# Tuning a minibinder against a MoaD/ThiS family protein

The target is a MoaD/ThiS family protein from a Desulfurococcaceae archaeon.

Target sequence: MVKVRVTYIGSLADVLGLHTEVIEISSDNAVITVGELIKFLCLTRPSFKTFMGSVPLLHVFIDDKEASASDTLKEGDKVTLMPPLYEGG

Starting binder, the first parent: VTEDEEISEDDFADLLIAFLRILLAYGLMDAREFRRFYRKLRRARRNGNLDEFIAEVRAYLESARDRMSPRTYRNMKRYFEDIVDRYERARRA

In silico complex, binder last:
Amino acid sequence: MVKVRVTYIGSLADVLGLHTEVIEISSDNAVITVGELIKFLCLTRPSFKTFMGSVPLLHVFIDDKEASASDTLKEGDKVTLMPPLYEGG
Amino acid sequence: VTEDEEISEDDFADLLIAFLRILLAYGLMDAREFRRFYRKLRRARRNGNLDEFIAEVRAYLESARDRMSPRTYRNMKRYFEDIVDRYERARRA
């Protein structure tokens, strides 16, 4: 079980109605990944799932460095989710 | 809509760096410019005041305005000013 602080930027914060929250996530694996966090948010926050269907990608940061779906999360990590500047890149 | 905006100075710095990395990824800032702003931010953190750094980034975004579509500019500006607003509110508390 891992607790991470998730911060939402721009339109994502508007869609969710909040700026930051602590997410507690667990996995049968010893390791929790960014991809698992995104999957958890899609399963538990319907507006997040809808938002993810409307954009081609989502920028994820652990602290100040962009992360990929395979990157691992540790207890107390600070994750920032930032939507793309526009729908196509 | 926030419960508690307990954002430390380090948290704001991280948000600003993440924003700059987005500009780099979208070609709105090159690697040399990114490193220059990164160093300026480090100095601002040591001095305990992000105001001048924020002003410099804002000026840079305005100088880059004509190199982006109106939609991209609107979103970019919104994300930046959202971070700045959070910083200014936390500092006033």

Every structure and outcome here comes from computation rather than measurement.

## Step 1: L15H

Binder Leu15, on helix 1, rests against target Thr80. The L15H variant is predicted to bind far more weakly than the parent and cannot be placed reliably. A polar ring probably suits this spot less than a nonpolar chain.

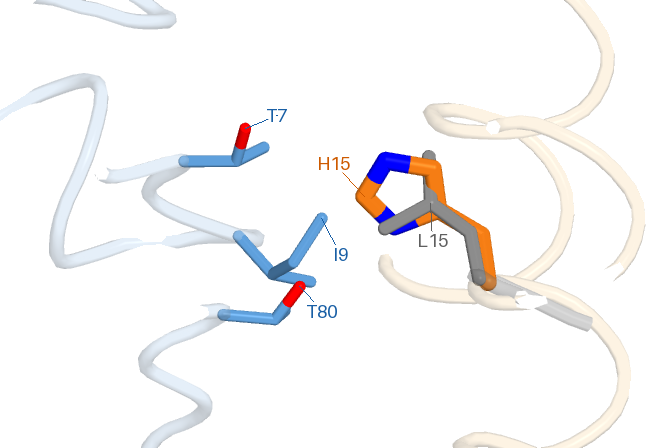
L15H overlaid on the parent's pose, with the old side chain gray, the new one orange, and target Thr7, Ile9 and Thr80 blue. These views use one predicted model apiece and draw its polar contacts as dashes; the text counts only contacts that most of the models share.

## Step 2: E5I and D14E

Binder loop residue Glu5 has no steady partner, while its helix 1 Asp14 lies against target Asp63 and Asp64. The modelled grip loosens sharply, leaving no dependable pose. A longer acid may worsen the charge repulsion, though neither swap is isolated.

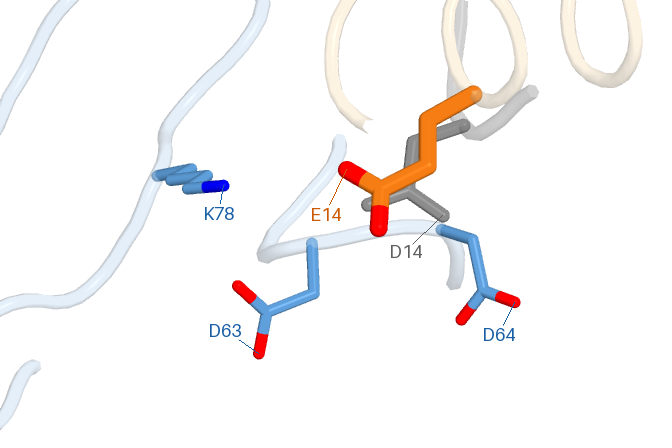
D14E near target Asp63, Asp64 and Lys78.

## Step 3: E3Q and M76W

Binder loop residue Glu3 grazes target Thr20, and Met76 on helix 4 grazes target Leu85. The change seems to hurt predicted binding badly. No clear pose emerges; tryptophan may be too bulky, but such faint contacts explain little.

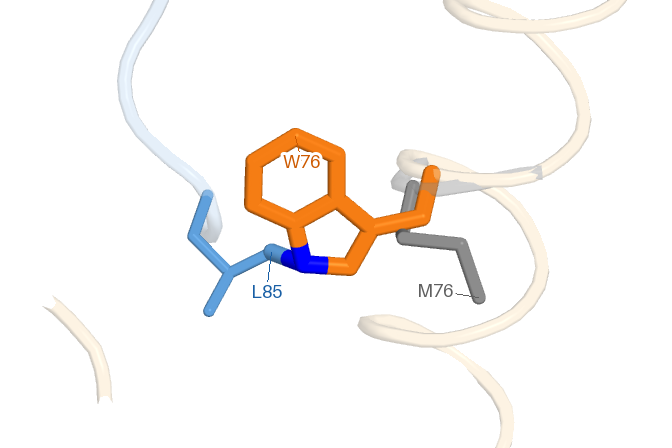
M76W beside target Leu85.

## Step 4: D4H and L15H

Binder loop residue Asp4 brushes target Thr20, and Leu15 meets target Thr80. Computed against the parent, the pair is strongly negative for binding. Placement is uncertain, and L15H, damaging alone, could account for that.

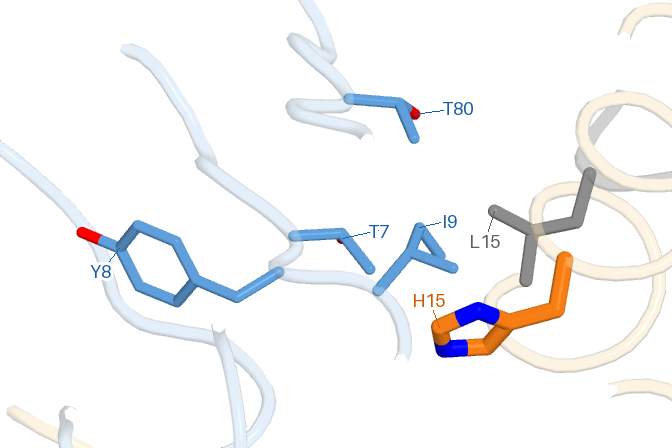
L15H with target Thr7, Tyr8, Ile9 and Thr80.

## Step 5: I22F and Y26W

On binder helix 1, Ile22 contacts target His59, Phe61 and Leu85, while Tyr26 hydrogen-bonds to target His59 and the Leu85 backbone. The binder bearing both swaps is predicted to engage far less tightly. It finds no reliable pose, perhaps because larger rings crowd this patch.

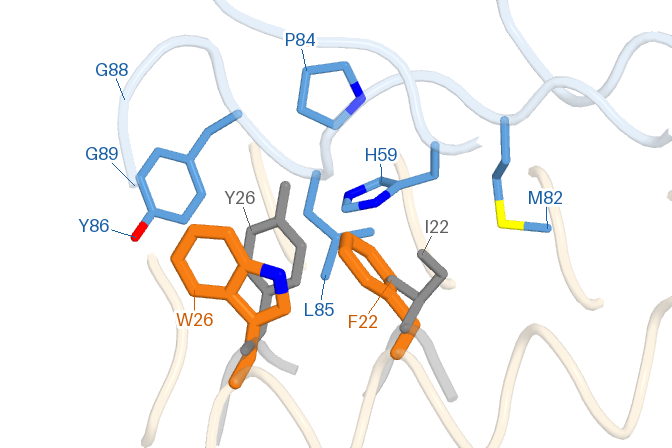
I22F and Y26W overlaid on the parent's pose, near target His59, Met82 and Leu85.

## Step 6: T2M and Y79R

Binder loop residue Thr2 skims target His19; Tyr79 on helix 4 covers target Ile9, Gly10, Pro83 and Leu85. Carrying both swaps, the binder is expected to be far weaker. Its pose is unresolved, plausibly because arginine brings charge into a mostly nonpolar site.

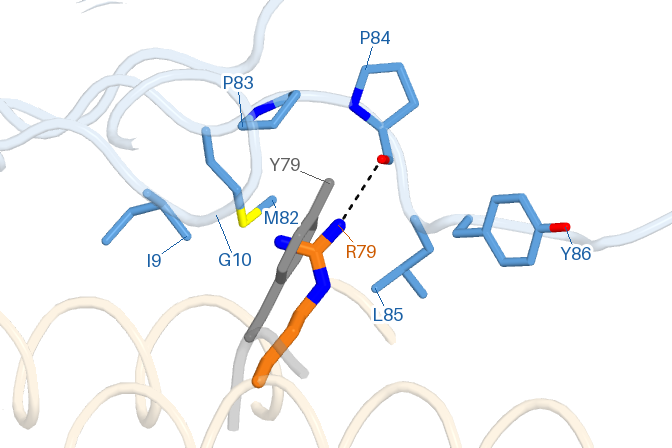
Y79R among target Ile9, Gly10, Pro83 and Leu85.

## Step 7: L15E and R78M

Binder Leu15 touches target Thr80, and Arg78 on helix 4 forms a salt bridge with target Asp14. This variant is a much weaker binder in the prediction, without a trustworthy pose. Burying an acid and removing the bridge could both contribute.

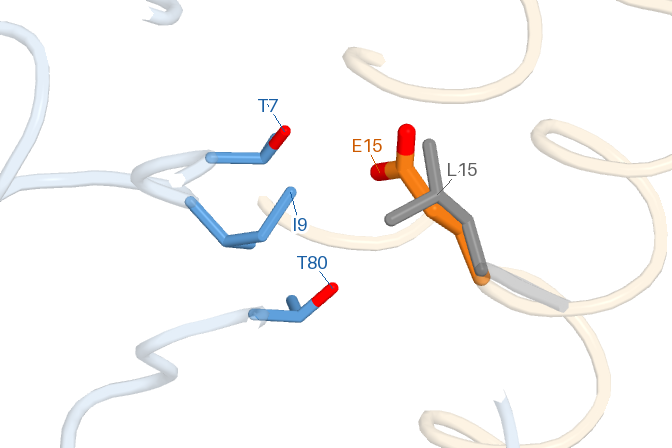
L15E overlaid on the parent's pose, near target Thr7, Ile9 and Thr80.

## Step 8: F19I and Y26Q

On binder helix 1, Phe19 just reaches target Met82, while Tyr26 lies against target His59 and Pro84 through Tyr86. The predicted grip loosens, and placement becomes uncertain. Losing tyrosine's broad ring is one possible cause.

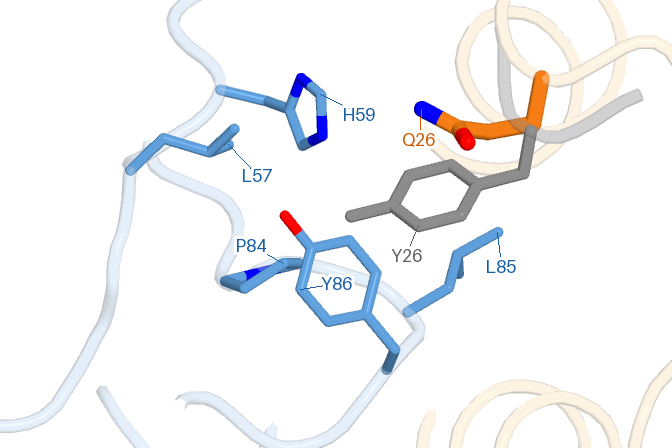
Y26Q near target His59, Pro84, Leu85 and Tyr86.

## Step 9: V1S and A25K

Binder Val1, at the chain's tip, touches target Leu18; Ala25 on helix 1 has no steady partner. The change seems to help predicted binding greatly. Ser1 makes no lasting contact, but Lys25 leans on target His59 and bridges to Glu66. That charge pair is the likelier cause, although the swaps are not separated. Both enter the parent.

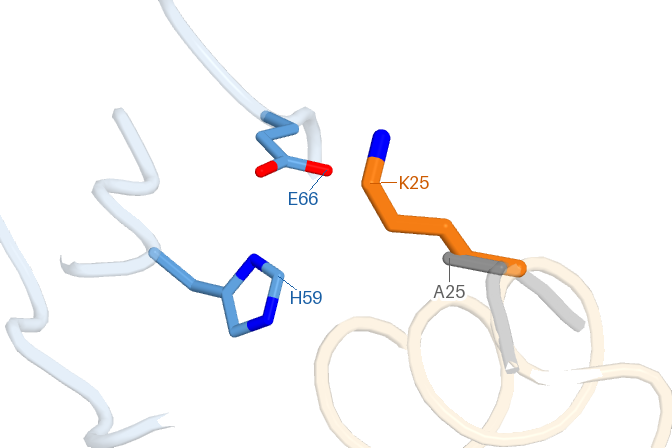
A25K with target His59 and Glu66.

## Step 10: R21F and R78P

Binder Arg21, on helix 1, touches target Phe61 and Lys65 and bonds to the Asp64 backbone; binder Arg78 pairs with target Asp14. Against the parent, the computed outcome is strongly negative. Phe21 keeps only the Phe61 contact, and Pro78 disengages. Lost polar bonds, or proline distorting helix 4, may be responsible.

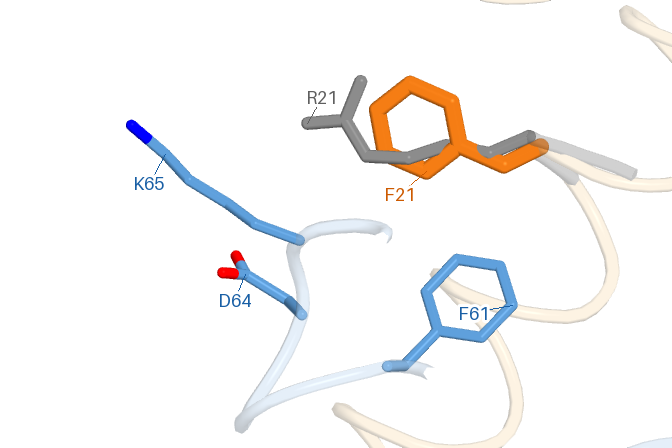
R21F beside target Phe61, Asp64 and Lys65.

## Step 11: R21K and R78Y

The same binder arginines, bonded to target Asp64 and Asp14, become lysine and tyrosine. The binder bearing them engages more tightly in the model. Lys21 retains the Phe61 contact and backbone bond, while Tyr78 covers target Gly10 and hydrogen-bonds to target Asp14. Preserving both polar links probably distinguishes this pair from the previous one. Both swaps carry forward.

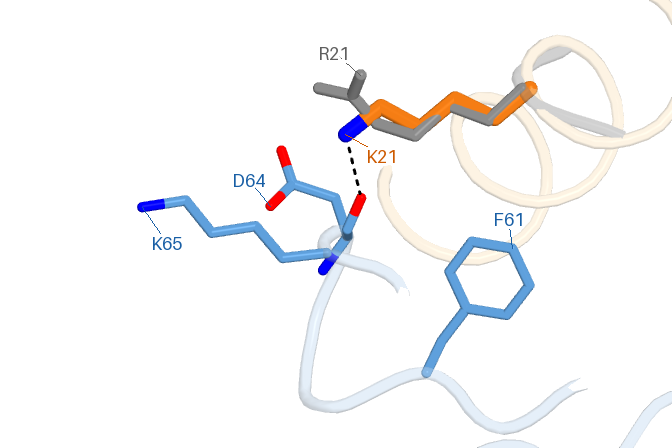
R21K beside target Phe61, Asp64 and Lys65.

## Step 12: S1Y and K25H

Binder Ser1 is unengaged, and Lys25 contacts target His59 and Glu66. Carrying these swaps, the binder is predicted to be weaker. Tyr1 only brushes target Glu21; His25 keeps His59 but loses the salt bridge, suggesting that lysine's reach and charge matter.

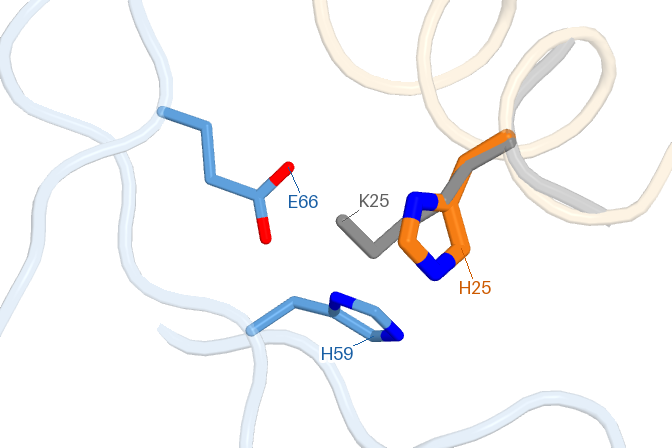
K25H with target His59 and Glu66.

## Step 13: N75G

Binder Asn75, on helix 4, rests on target Leu85 and hydrogen-bonds to its backbone. The N75G variant is modelled as a weaker binder. Glycine hardly reaches Leu85, so the missing bond and a more flexible helix are plausible costs.

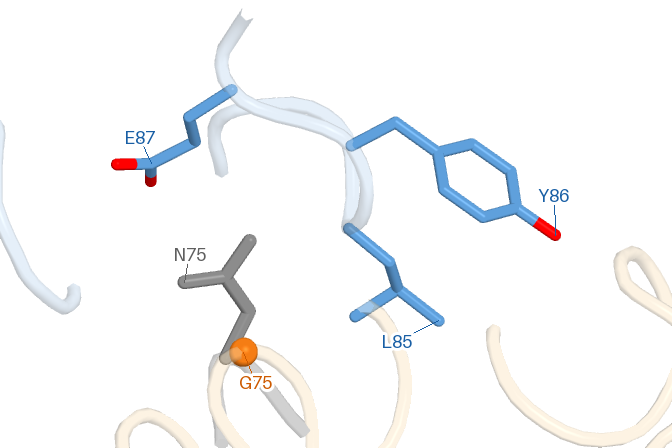
N75G near target Leu85, Tyr86 and Glu87.

## Step 14: Y79N

Binder Tyr79 spans target Ile9, Gly10, Pro83 and Leu85 and bonds to the Pro84 backbone. With Y79N, the computed grip tightens. Asn79 keeps Ile9 and bonds to the Pro83 backbone instead. Binder Leu15 gains target Ile9, and binder Tyr78 settles against target Ser11 and Asp14, so the smaller residue may let its neighbours seat better. Y79N joins the parent.

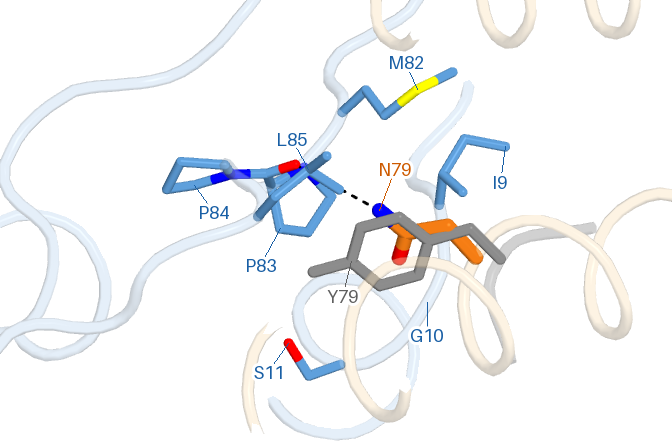
Y79N among target Ile9, Gly10, Pro83 and Pro84.

## Step 15: E5A

Binder loop residue Glu5 grazes target Thr20. The change seems to do nothing for predicted binding and is not kept. Ala5 has no steady contact, suggesting there is little here to lose.

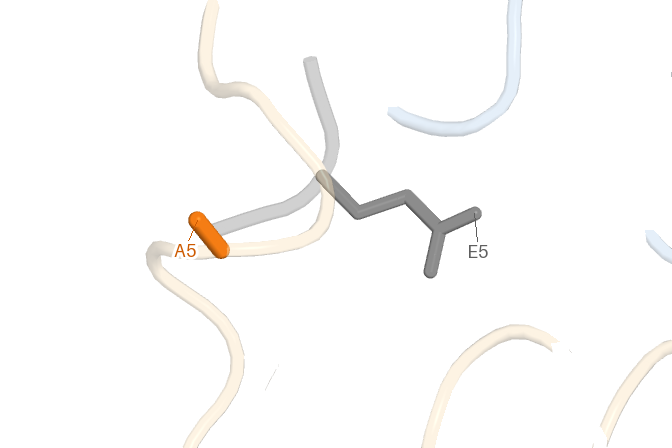
E5A, with the parent overlaid on the new pose and no target residue close enough to draw.

## Step 16: E5R and N79M

Binder Glu5 skims target Thr20, while Asn79 touches target Ile9 and bonds to the Pro83 backbone. Computed binding is about flat, so the parent stays. Arg5 finds no partner; Met79 nestles against target Ile9, Met82 and Pro83, perhaps offsetting the lost hydrogen bond.

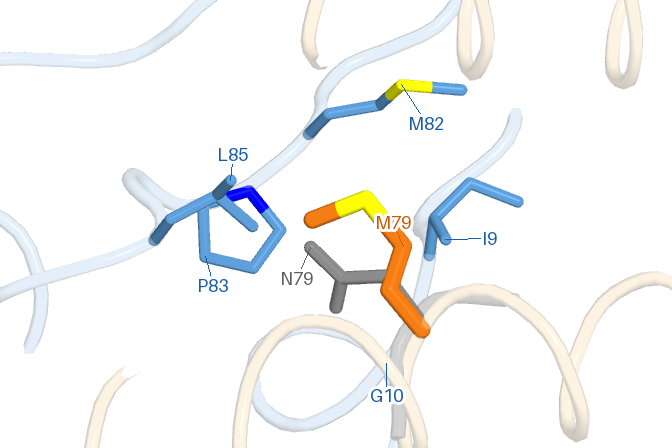
N79M among target Ile9, Met82 and Pro83.

## Step 17: R71E and T72V

On binder helix 4, Arg71 and Thr72 lightly touch the target's Leu85 to Glu87 loop. The binder bearing both swaps is expected to engage about as tightly as the parent, which stays. Glu71 bonds to the target Glu87 backbone but nears its negative charge, while Val72 meets target Leu85 and Tyr86. Gains and costs may cancel.

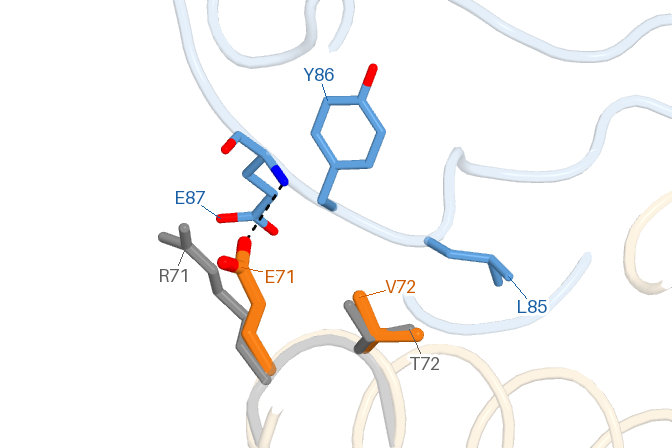
R71E and T72V near target Leu85, Tyr86 and Glu87.

## Step 18: I22V

Binder Ile22 sits against target His59, Phe61 and Leu85. Carrying I22V, the binder is much the same in predicted strength, and the swap is dropped. Valine keeps those partners and adds target Met82, so either branched side chain appears to fit.

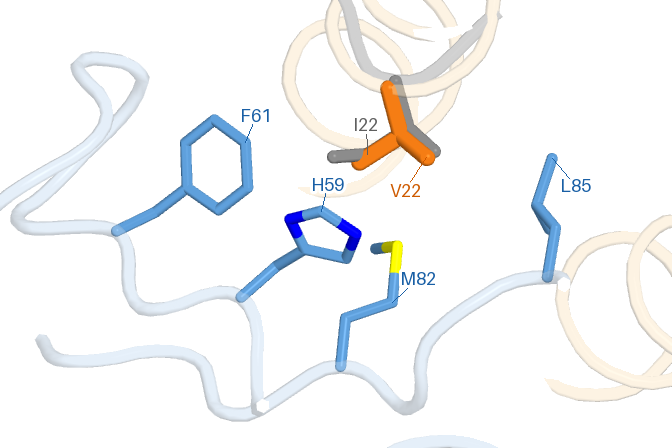
I22V among target His59, Phe61, Met82 and Leu85.

## Step 19: E6P and F19W

The backbone of binder loop residue Glu6 bonds to target Arg5, and binder Phe19 grazes target Met82. The variant is predicted to be a weaker binder. Pro6 loses the bond, and Trp19 still scarcely reaches Met82. Target Arg5 switches its salt bridge from binder Asp11 to binder Glu5, and binder Tyr26 loses its bond to target Leu85. Either swap could be shifting the fit.

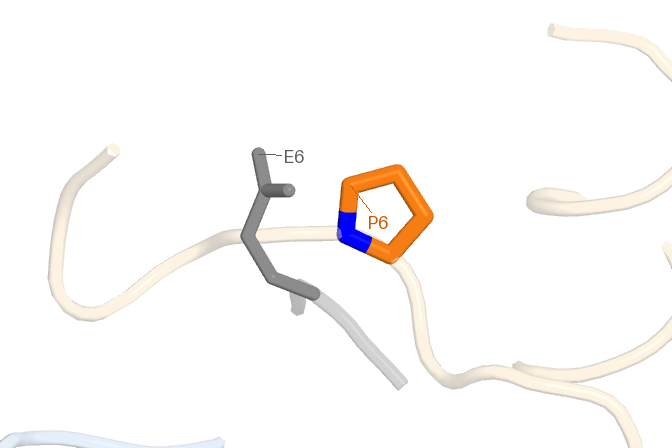
E6P, with no target residue close enough to draw.

## The resulting design

The best design comes from step 14. It carries V1S, R21K, A25K, R78Y and Y79N, and is predicted to bind far better than the start, with a confidently modelled interface.

Final sequence: STEDEEISEDDFADLLIAFLKILLKYGLMDAREFRRFYRKLRRARRNGNLDEFIAEVRAYLESARDRMSPRTYRNMKYNFEDIVDRYERARRA

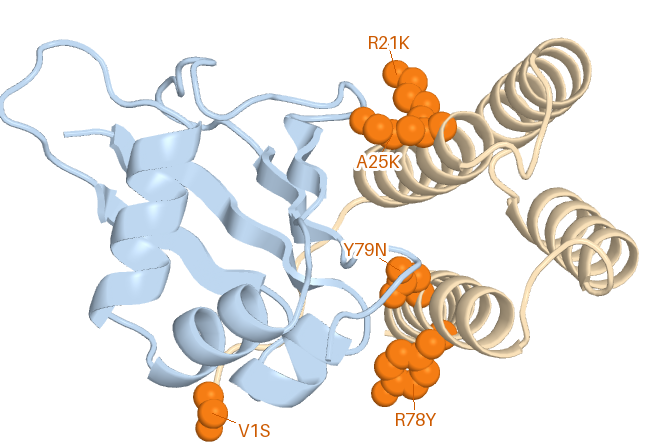
The final complex, with the target pale blue, the binder pale orange and side chains changed from the start as orange spheres.

## What this target wants

On binder helix 1, the predictions favor leucine at 15, isoleucine or valine at 22, and tyrosine at 26, covering the target's strands and Leu85 loop. They also favor lysines at 21 and 25, reaching the target's Asp64 backbone and Glu66, though each arrives with another swap.

On helix 4, they favor hydrogen bonds from Asn75 to target Leu85 and from Tyr78 to target Asp14. Position 79 does best with an uncharged residue slimmer than tyrosine, such as asparagine or methionine. Binder positions 5, 71 and 72 tolerate some change.

The predictions argue against histidine at 15 and glycine at 75. Paired swaps suggest, less certainly, avoiding glutamate at 14 or 15, larger rings at 22 and 26, arginine at 79, and proline at 6 or 78.